An arginine lying between an aspartate and a glutamate marks one edge of a site on the YlxR family protein from Clostridiaceae bacterium, the target of the nanobody binder studied here. Every effect described rests on how a structure prediction model scores the interface, so structures and outcomes alike are computed, not measured.

Target sequence: MCVACKTRKDKSELLRVVLMPDGRTEIDPSGKMPGRGAYVCKDDKCIAQALKANQLQRGLKTQVDADTMDRLKSIEITEEQR

Starting nanobody: QVQLQESGGGLVQAGGSLRLSCAASGTTLSSNPTGWYRQAPGKEREFVATIRPGGTTYYADSVKGRFTISRDNAKNTVYLQMNSLKPEDTAVYYCAVAVYERGPKYKLTLYWGQGTQVTVSS

Computed backbone of the complex, before any changes:
Amino acid sequence: MCVACKTRKDKSELLRVVLMPDGRTEIDPSGKMPGRGAYVCKDDKCIAQALKANQLQRGLKTQVDADTMDRLKSIEITEEQR
Amino acid sequence: QVQLQESGGGLVQAGGSLRLSCAASGTTLSSNPTGWYRQAPGKEREFVATIRPGGTTYYADSVKGRFTISRDNAKNTVYLQMNSLKPEDTAVYYCAVAVYERGPKYKLTLYWGQGTQVTVSS
């Protein structure tokens, strides 16, 4: 479920942000990294709302690293298989 | 364009070692998070290890202490040293890099290699 719009979507439509067990937050486009995840739509409006309202921090139960916050402000995600 | 080429897989006896390599072109691995994942037949791809731009590493519990991820910036290559191999490590191993590209927005693209087979016999 997207933390911003509260809509349930397929995981392919959601961006995962992860708190890894070593205490670092990361954007996890693979969906496979270990740790607590929070999800937001791959959509500019949902991402902006989640950042403005601290919805990722609530979902992760921690502060999101400044680098991770900066990257989330302007991100599109794609996956390439070689 | 970004391309990843894995090598170093093969057949090895339990207790043995292998070193996997992931050579990249079209991007700089030192500036982007890079990791190893593996997929056994009939199972989902799972996380193995990651190395971050600053050099900090993180390992899945199942490989911690046996596997070491490293990066050679001059060769633009990431390695996975696998020691004390077990039959349950048998899988296709993939490297992946999450590349941030500038534009009107930062574009994050996840690139995968084609994979290299590791088979550990008992």
């Amino acid at each position: 479920m997207c933390v911003a719009c509260k809509t349930r979507k397929d995981k392919s439509e959601l961006l995962r942000v992860v708190l890894m067990p070593d205490g670092r937050t990361e954007i996890d486009p693979s969906g496979k990294m270990p740790g607590r995840g929070a999800y937001v739509c791959k959509d500019d409006k949902c991402i902006a709302q989640a950042l403005k309202a601290n919805q990722l921090q609530r979902g992760l139960k921690t502060q999101v690293d400044a680098d991770t916050m900066d990257r989330l402000k302007s991100i599109e995600i794609t996956e390439e298989q070689r | 364009q970004v391309q990843l080429q894995e090598s170093g897989g093969g057949l090895v006896q339990a207790g043995g070692s292998l070193r996997l390599s992931c050579a990249a072109s079209g991007t700089t691995l030192s500036s982007n998070p890079t990791g190893w994942y593996r997929q056994a037949p009939g199972k989902e791809r799972e996380f193995v290890a990651t190395i971050r731009p600053g050099g900090t590493t993180y390992y899945a519990d199942s490989v911690k202490g046996r596997f070491t991820i490293s990066r050679d910036n001059a060769k633009n290559t990431v390695y996975l040293q696998m020691n004390s191999l077990k039959p349950e490590d048998t899988a296709v191993y993939y490297c992946a890099v999450a590349v941030y590209e500038r534009g009107p927005k930062y574009k994050l693209t996840l690139y995968w290699g084609q994979g290299t087979q590791v088979t550990v016999s008992s």

Numbering is sequential along each chain, not by an antibody scheme. All mutations are in the binder, and each mutant is made from and compared with the best design so far.

## Mutant 1

Tyrosine 58 in CDR2 lies against target Met20, Pro21, Asp22 and Pro34, and tyrosine 100 in CDR3 against target Ile27 and Arg71. What follows from changing tyrosine 58 to aspartate and tyrosine 100 to histidine?

Prediction: The modelled interface deteriorates sharply, leaving no reliable pose. Aspartate probably suits a largely nonpolar patch with its own negative charge poorly, though histidine may contribute.

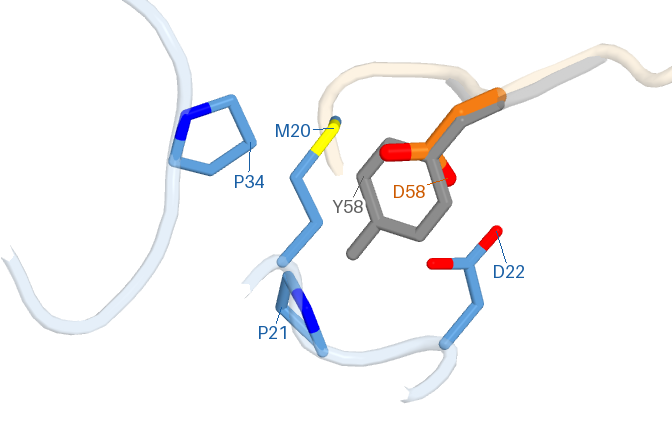
Tyrosine 58 to aspartate, overlaid on the earlier pose near target Met20, Pro21, Asp22 and Pro34, with the old side chain gray, the new orange and the target blue. Throughout, dashed lines are the polar contacts of just the one model drawn; only those that persist from model to model count as bonds in the text.

## Mutant 2

In CDR3, lysine 105 forms a salt bridge with target Asp44, and tyrosine 106 a backbone hydrogen bond with target Glu76; both touch target Ser74. How do lysine 105 to arginine and tyrosine 106 to tryptophan fare?

Prediction: The modelled interface improves, and both mutations are kept. Arg105 retains the salt bridge and adds hydrogen bonds to the target backbone at Ser74 and Ile75. Trp106 hydrogen-bonds to target Asp70 and contacts Arg71 and Ile75. Either larger side chain could account for the gain.

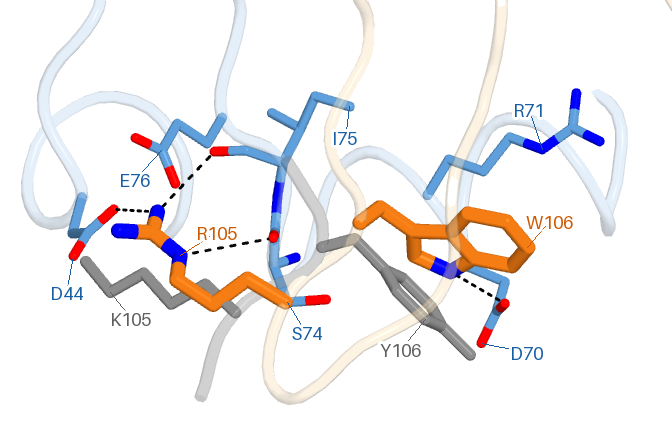
Lysine 105 to arginine and tyrosine 106 to tryptophan, with target Asp44, Asp70, Arg71 and Ser74.

## Mutant 3

Tryptophan 106 rests on target Arg71 and Ile75, while leucine 108, also in CDR3, covers target Ile27, Pro29 and Ile77. What do tryptophan 106 to phenylalanine and leucine 108 to asparagine do?

Prediction: The effect is strongly negative, and no dependable pose emerges. A polar amide on that hydrophobic patch is a plausible cause, although phenylalanine also lacks tryptophan's hydrogen-bond donor.

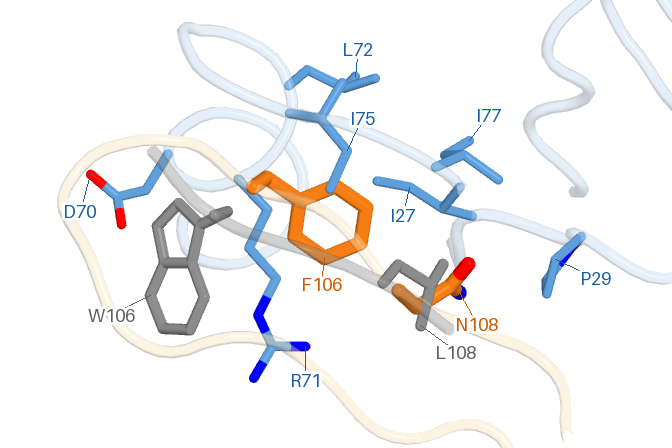
Tryptophan 106 to phenylalanine and leucine 108 to asparagine, overlaid on the earlier pose by target Ile27, Pro29 and Arg71.

## Mutant 4

Threonine 56 in CDR2 grazes target Asp22, and tyrosine 58 contacts target Met20, Pro21 and Asp22. Where do threonine 56 to glycine and tyrosine 58 to tryptophan lead?

Prediction: The score is about level, and neither is kept. Gly56 makes no consistent contact, while Trp58 meets the same three residues, suggesting that this patch accepts different aromatic rings.

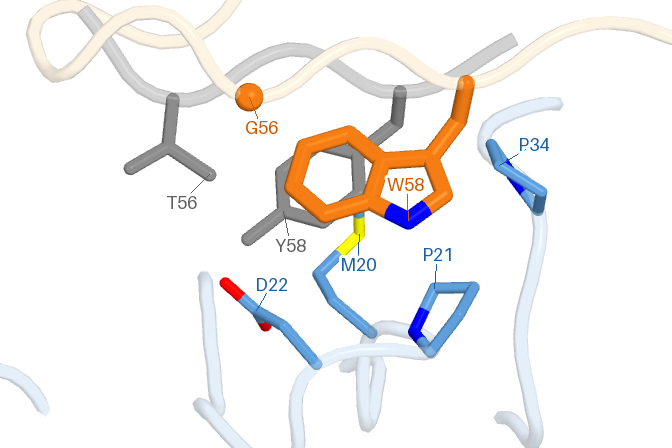
Threonine 56 to glycine and tyrosine 58 to tryptophan, with target Met20, Pro21 and Asp22.

## Mutant 5

Leucine 108 makes backbone hydrogen bonds with target Glu76 and Thr78, and threonine 109 touches target Glu80. What comes of leucine 108 to proline and threonine 109 to aspartate?

Prediction: This mutant is far inferior by the score and cannot be placed with confidence. Proline has no backbone NH to donate, and aspartate may be repelled by the target's glutamates.

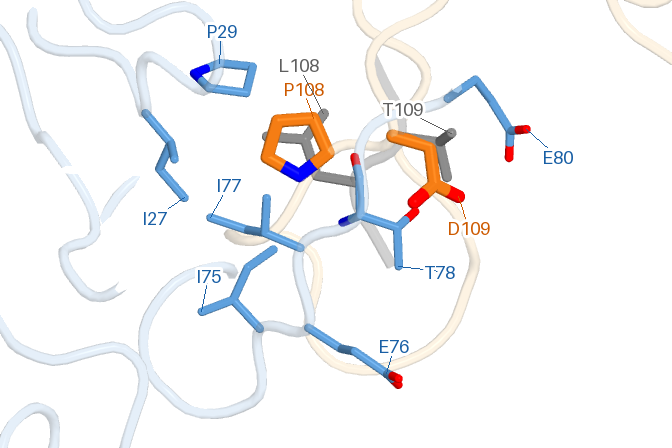
Leucine 108 to proline and threonine 109 to aspartate, overlaid on the earlier pose by target Glu76, Thr78 and Glu80.

## Mutant 6

Arginine 52 in CDR2 forms salt bridges with target Asp22 and Glu26, despite the like charge of nearby target Arg24. Lysine 107 in CDR3 only brushes target Glu76 and Thr78. How about arginine 52 to tyrosine and lysine 107 to serine?

Prediction: The modelled interface deteriorates badly, with no trustworthy pose. Losing the salt bridges seems the likelier cause, since Lys107 had little contact.

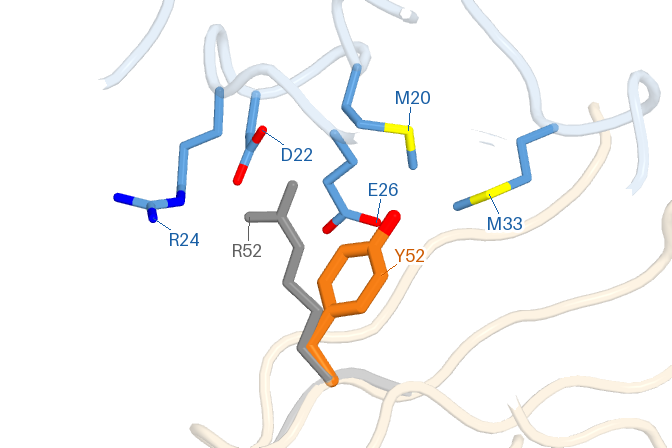
Arginine 52 to tyrosine, overlaid on the earlier pose by target Asp22, Arg24 and Glu26.

## Mutant 7

Arginine 105 pairs with target Asp44, and leucine 108 sits on target Ile27, Pro29 and Ile77. What results from arginine 105 to tryptophan and leucine 108 to glutamine?

Prediction: A large negative effect follows, and the pose is uncertain. Removing the charge or making position 108 polar could each be responsible.

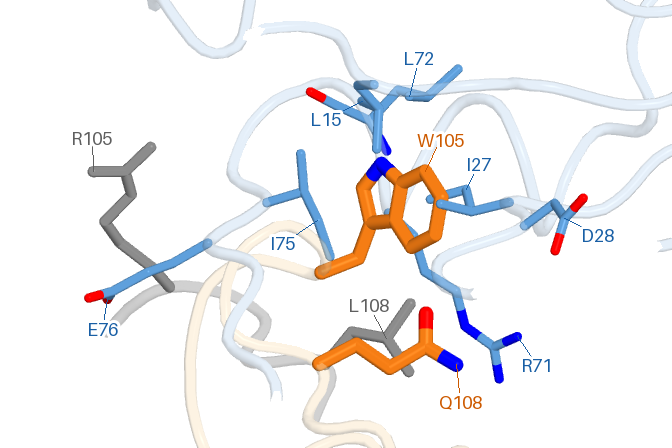
Arginine 105 to tryptophan and leucine 108 to glutamine, overlaid on the earlier pose by target Ile27, Arg71 and Ile75.

## Mutant 8

Glycine 54 in CDR2 has no regular partner, while tryptophan 106 contacts target Asp70, Arg71 and Ile75. How do glycine 54 to aspartate and tryptophan 106 to tyrosine compare?

Prediction: The modelled interface holds about steady, and the best design so far stands. Asp54 gains a salt bridge with target Arg24. Tyr106 keeps its backbone bonds but trades those side-chain contacts for target Ser74, so gain and loss may cancel.

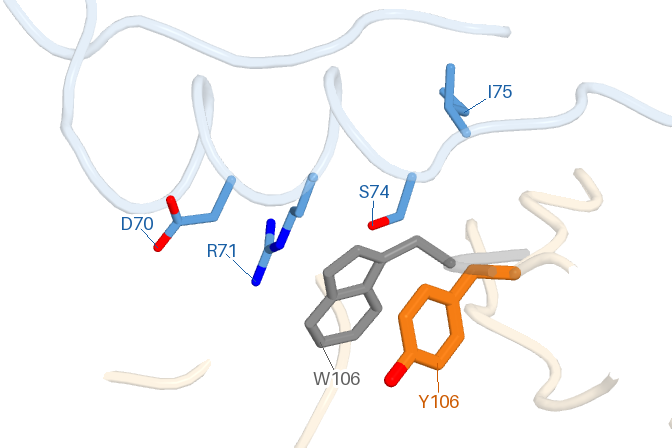
Tryptophan 106 to tyrosine, with target Asp70, Arg71, Ser74 and Ile75.

## Mutant 9

Tyrosine 100 and tryptophan 106 both lean on target Arg71 and Ile75. What is the effect of tyrosine 100 to phenylalanine and tryptophan 106 to glutamine?

Prediction: The mutant is inferior by the score. The binder shifts: Phe100 meets target Ser74 and Ile75, Gln106 moves to target Glu76 and Thr78, and Arg105 loses its salt bridge. A large ring at 106 may help hold the loop in register.

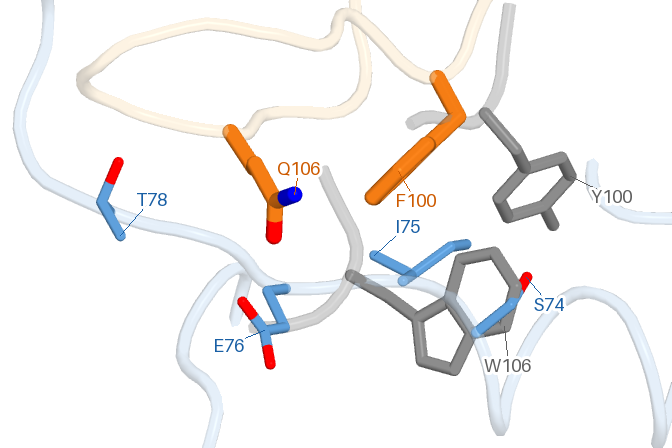
Tyrosine 100 to phenylalanine and tryptophan 106 to glutamine, with the old binder overlaid on the new pose by target Ser74, Ile75, Glu76 and Thr78.

## Mutant 10

Arginine 52 bridges target Asp22 and Glu26, and leucine 108 lies on target Ile27, Pro29 and Ile77. What happens with arginine 52 to lysine and leucine 108 to phenylalanine?

Prediction: The effect is heavily negative, with no credible pose. Charge and hydrophobicity are preserved, so shape may matter: lysine may not span both acids, or the ring may not fit.

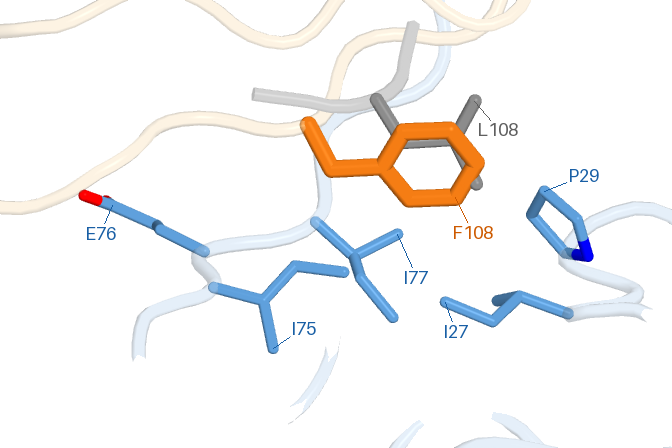
Leucine 108 to phenylalanine, with target Ile27, Pro29 and Ile77.

## Mutant 11

Tyrosine 58 covers target Met20, Pro21 and Asp22, and alanine 98 in CDR3 hardly reaches target Pro29. What do tyrosine 58 to phenylalanine and alanine 98 to threonine bring?

Prediction: The effect is positive, and both carry forward. Phe58 keeps the same partners without a hydroxyl, Thr98 settles against target Pro29, and binder Leu108 gains target Ile75. Closer packing around Pro29 may help, though neither mutation is tested alone.

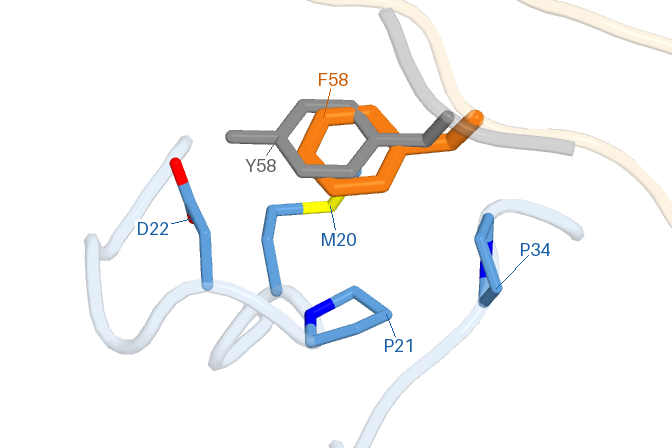
Tyrosine 58 to phenylalanine, with target Met20, Pro21, Asp22 and Pro34.

## Mutant 12

Arginine 52 still pairs with target Asp22 and Glu26, and tyrosine 111 in CDR3 touches target Gln81. How does the design respond to arginine 52 to leucine and tyrosine 111 to aspartate?

Prediction: It is much inferior by the score. Leu52 only skims target Glu26 and Met33, and Asp111 makes no lasting contact. The missing salt bridges probably matter, but binder Thr109 and Leu110 also lose target Gln81.

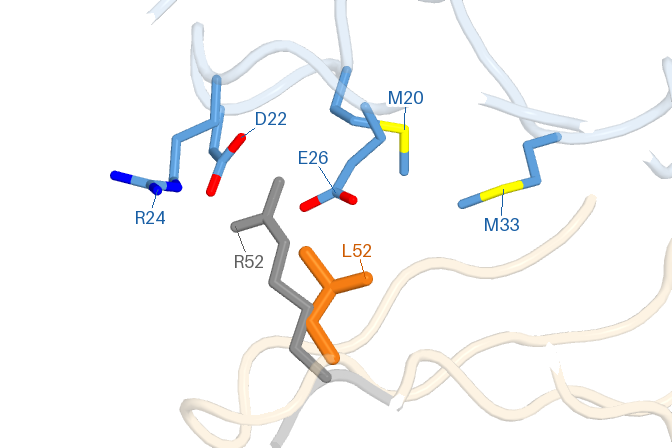
Arginine 52 to leucine, with target Asp22, Arg24, Glu26 and Met33.

## Mutant 13

Phenylalanine 58 rests on target Met20, Pro21 and Asp22, while tryptophan 106 contacts target Asp70 and Arg71 and pairs with the target backbone. What about phenylalanine 58 to tyrosine and tryptophan 106 to tyrosine?

Prediction: The modelled interface deteriorates. Tyr58 adds target Pro34, but Tyr106 scarcely meets target Ser74 and Glu76. That loosening may explain the loss, although Tyr106 was tolerated alongside Asp54 in mutant 8.

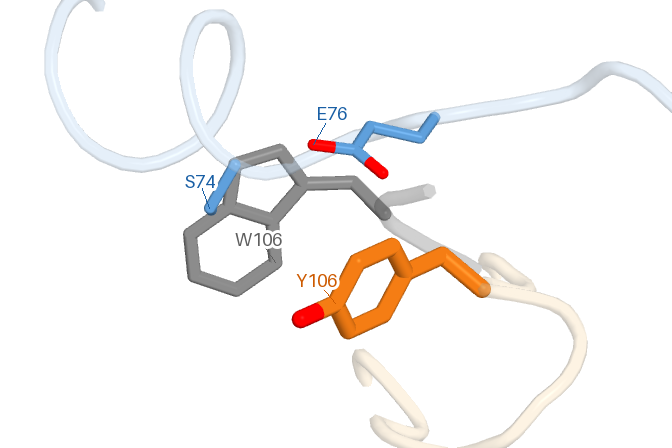
Tryptophan 106 to tyrosine, with the old binder overlaid on the new pose by target Ser74 and Glu76.

## Mutant 14

Tyrosine 100 now touches target Arg71, and leucine 108 target Ile27, Pro29 and Ile75. What follows from tyrosine 100 to tryptophan and leucine 108 to isoleucine?

Prediction: The mutant is superior by the score and becomes the best design so far. Trp100 spans target Ile27, Arg71 and Ile75, and Ile108 keeps leucine's partners. Broader hydrophobic coverage plausibly outweighs binder Trp106 losing its hydrogen bond to target Asp70.

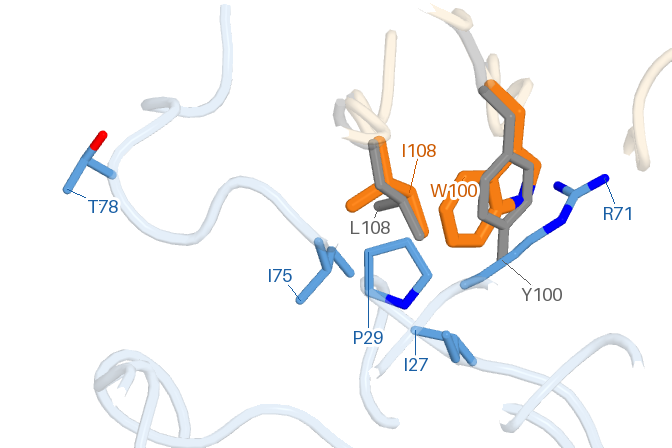
Tyrosine 100 to tryptophan and leucine 108 to isoleucine, with target Ile27, Pro29, Arg71 and Ile75.

## Mutant 15

Proline 33 in CDR1 has no stable contact, and isoleucine 108 meets target Ile27, Pro29 and Ile75. How do proline 33 to asparagine and isoleucine 108 to leucine fare?

Prediction: The effect is roughly neutral, and neither is adopted. Asn33 hydrogen-bonds to target Glu26, while Leu108 keeps only Pro29 of the three and adds a backbone bond to target Thr78. New bonds may offset lost packing.

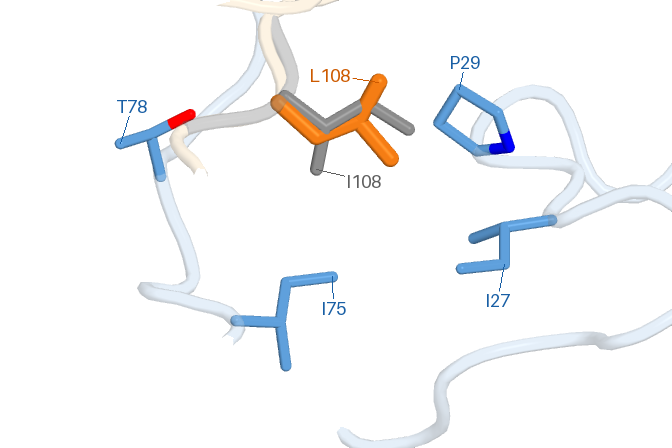
Isoleucine 108 to leucine, with target Ile27, Pro29, Ile75 and Thr78.

## Mutant 16

Arginine 105 pairs with target Asp44, while tryptophan 106 lies on target Arg71 and bonds to the target backbone at Ser74 and Glu76. What do arginine 105 to serine and tryptophan 106 to methionine do?

Prediction: The modelled interface deteriorates greatly. Ser105 has no persistent contact and Met106 just grazes target Ser74 and Ile75, so this stretch of CDR3 appears to lose its anchors.

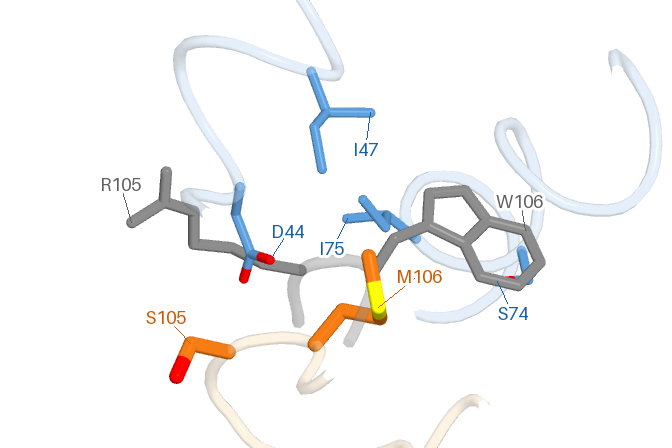
Arginine 105 to serine and tryptophan 106 to methionine, with the old binder overlaid on the new pose by target Asp44, Ser74 and Ile75.

## What the target asks of a binder

Mutant 14 is the best overall, carrying Phe58, Thr98, Trp100, Arg105, Trp106 and Ile108. It is far superior to the starting nanobody by the score, and its predicted interface is moderately confident.

Final sequence: QVQLQESGGGLVQAGGSLRLSCAASGTTLSSNPTGWYRQAPGKEREFVATIRPGGTTFYADSVKGRFTISRDNAKNTVYLQMNSLKPEDTAVYYCAVTVWERGPRWKITLYWGQGTQVTVSS

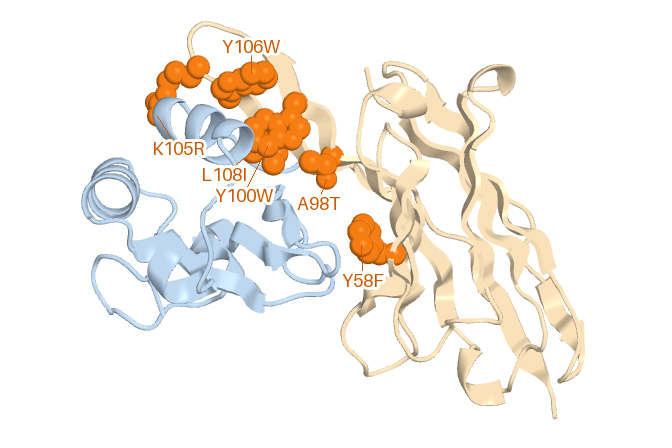
The final complex, with the target pale blue, the binder pale orange and side chains that differ from the start as orange spheres.

The predictions favor two binder arginines: Arg52 between target Asp22 and Glu26, and Arg105 at target Asp44. They favor an aromatic ring at binder position 58 over target Met20 and Pro21, and tryptophans at 100 and 106 around target Arg71, with 106 also pairing with the target backbone. The hydrophobic patch of target Ile27, Pro29 and Ile75 suits isoleucine or leucine at 108, with Thr98 alongside. Framework Tyr37 and Phe47, never mutated, cover target Ser30 and Lys32 to Pro34.

The predictions argue against replacing either arginine, against aspartate at 58, against nonaromatic residues at 106, and against amides, proline or phenylalanine at 108. Because every mutant carries two mutations, each of these preferences remains an inference.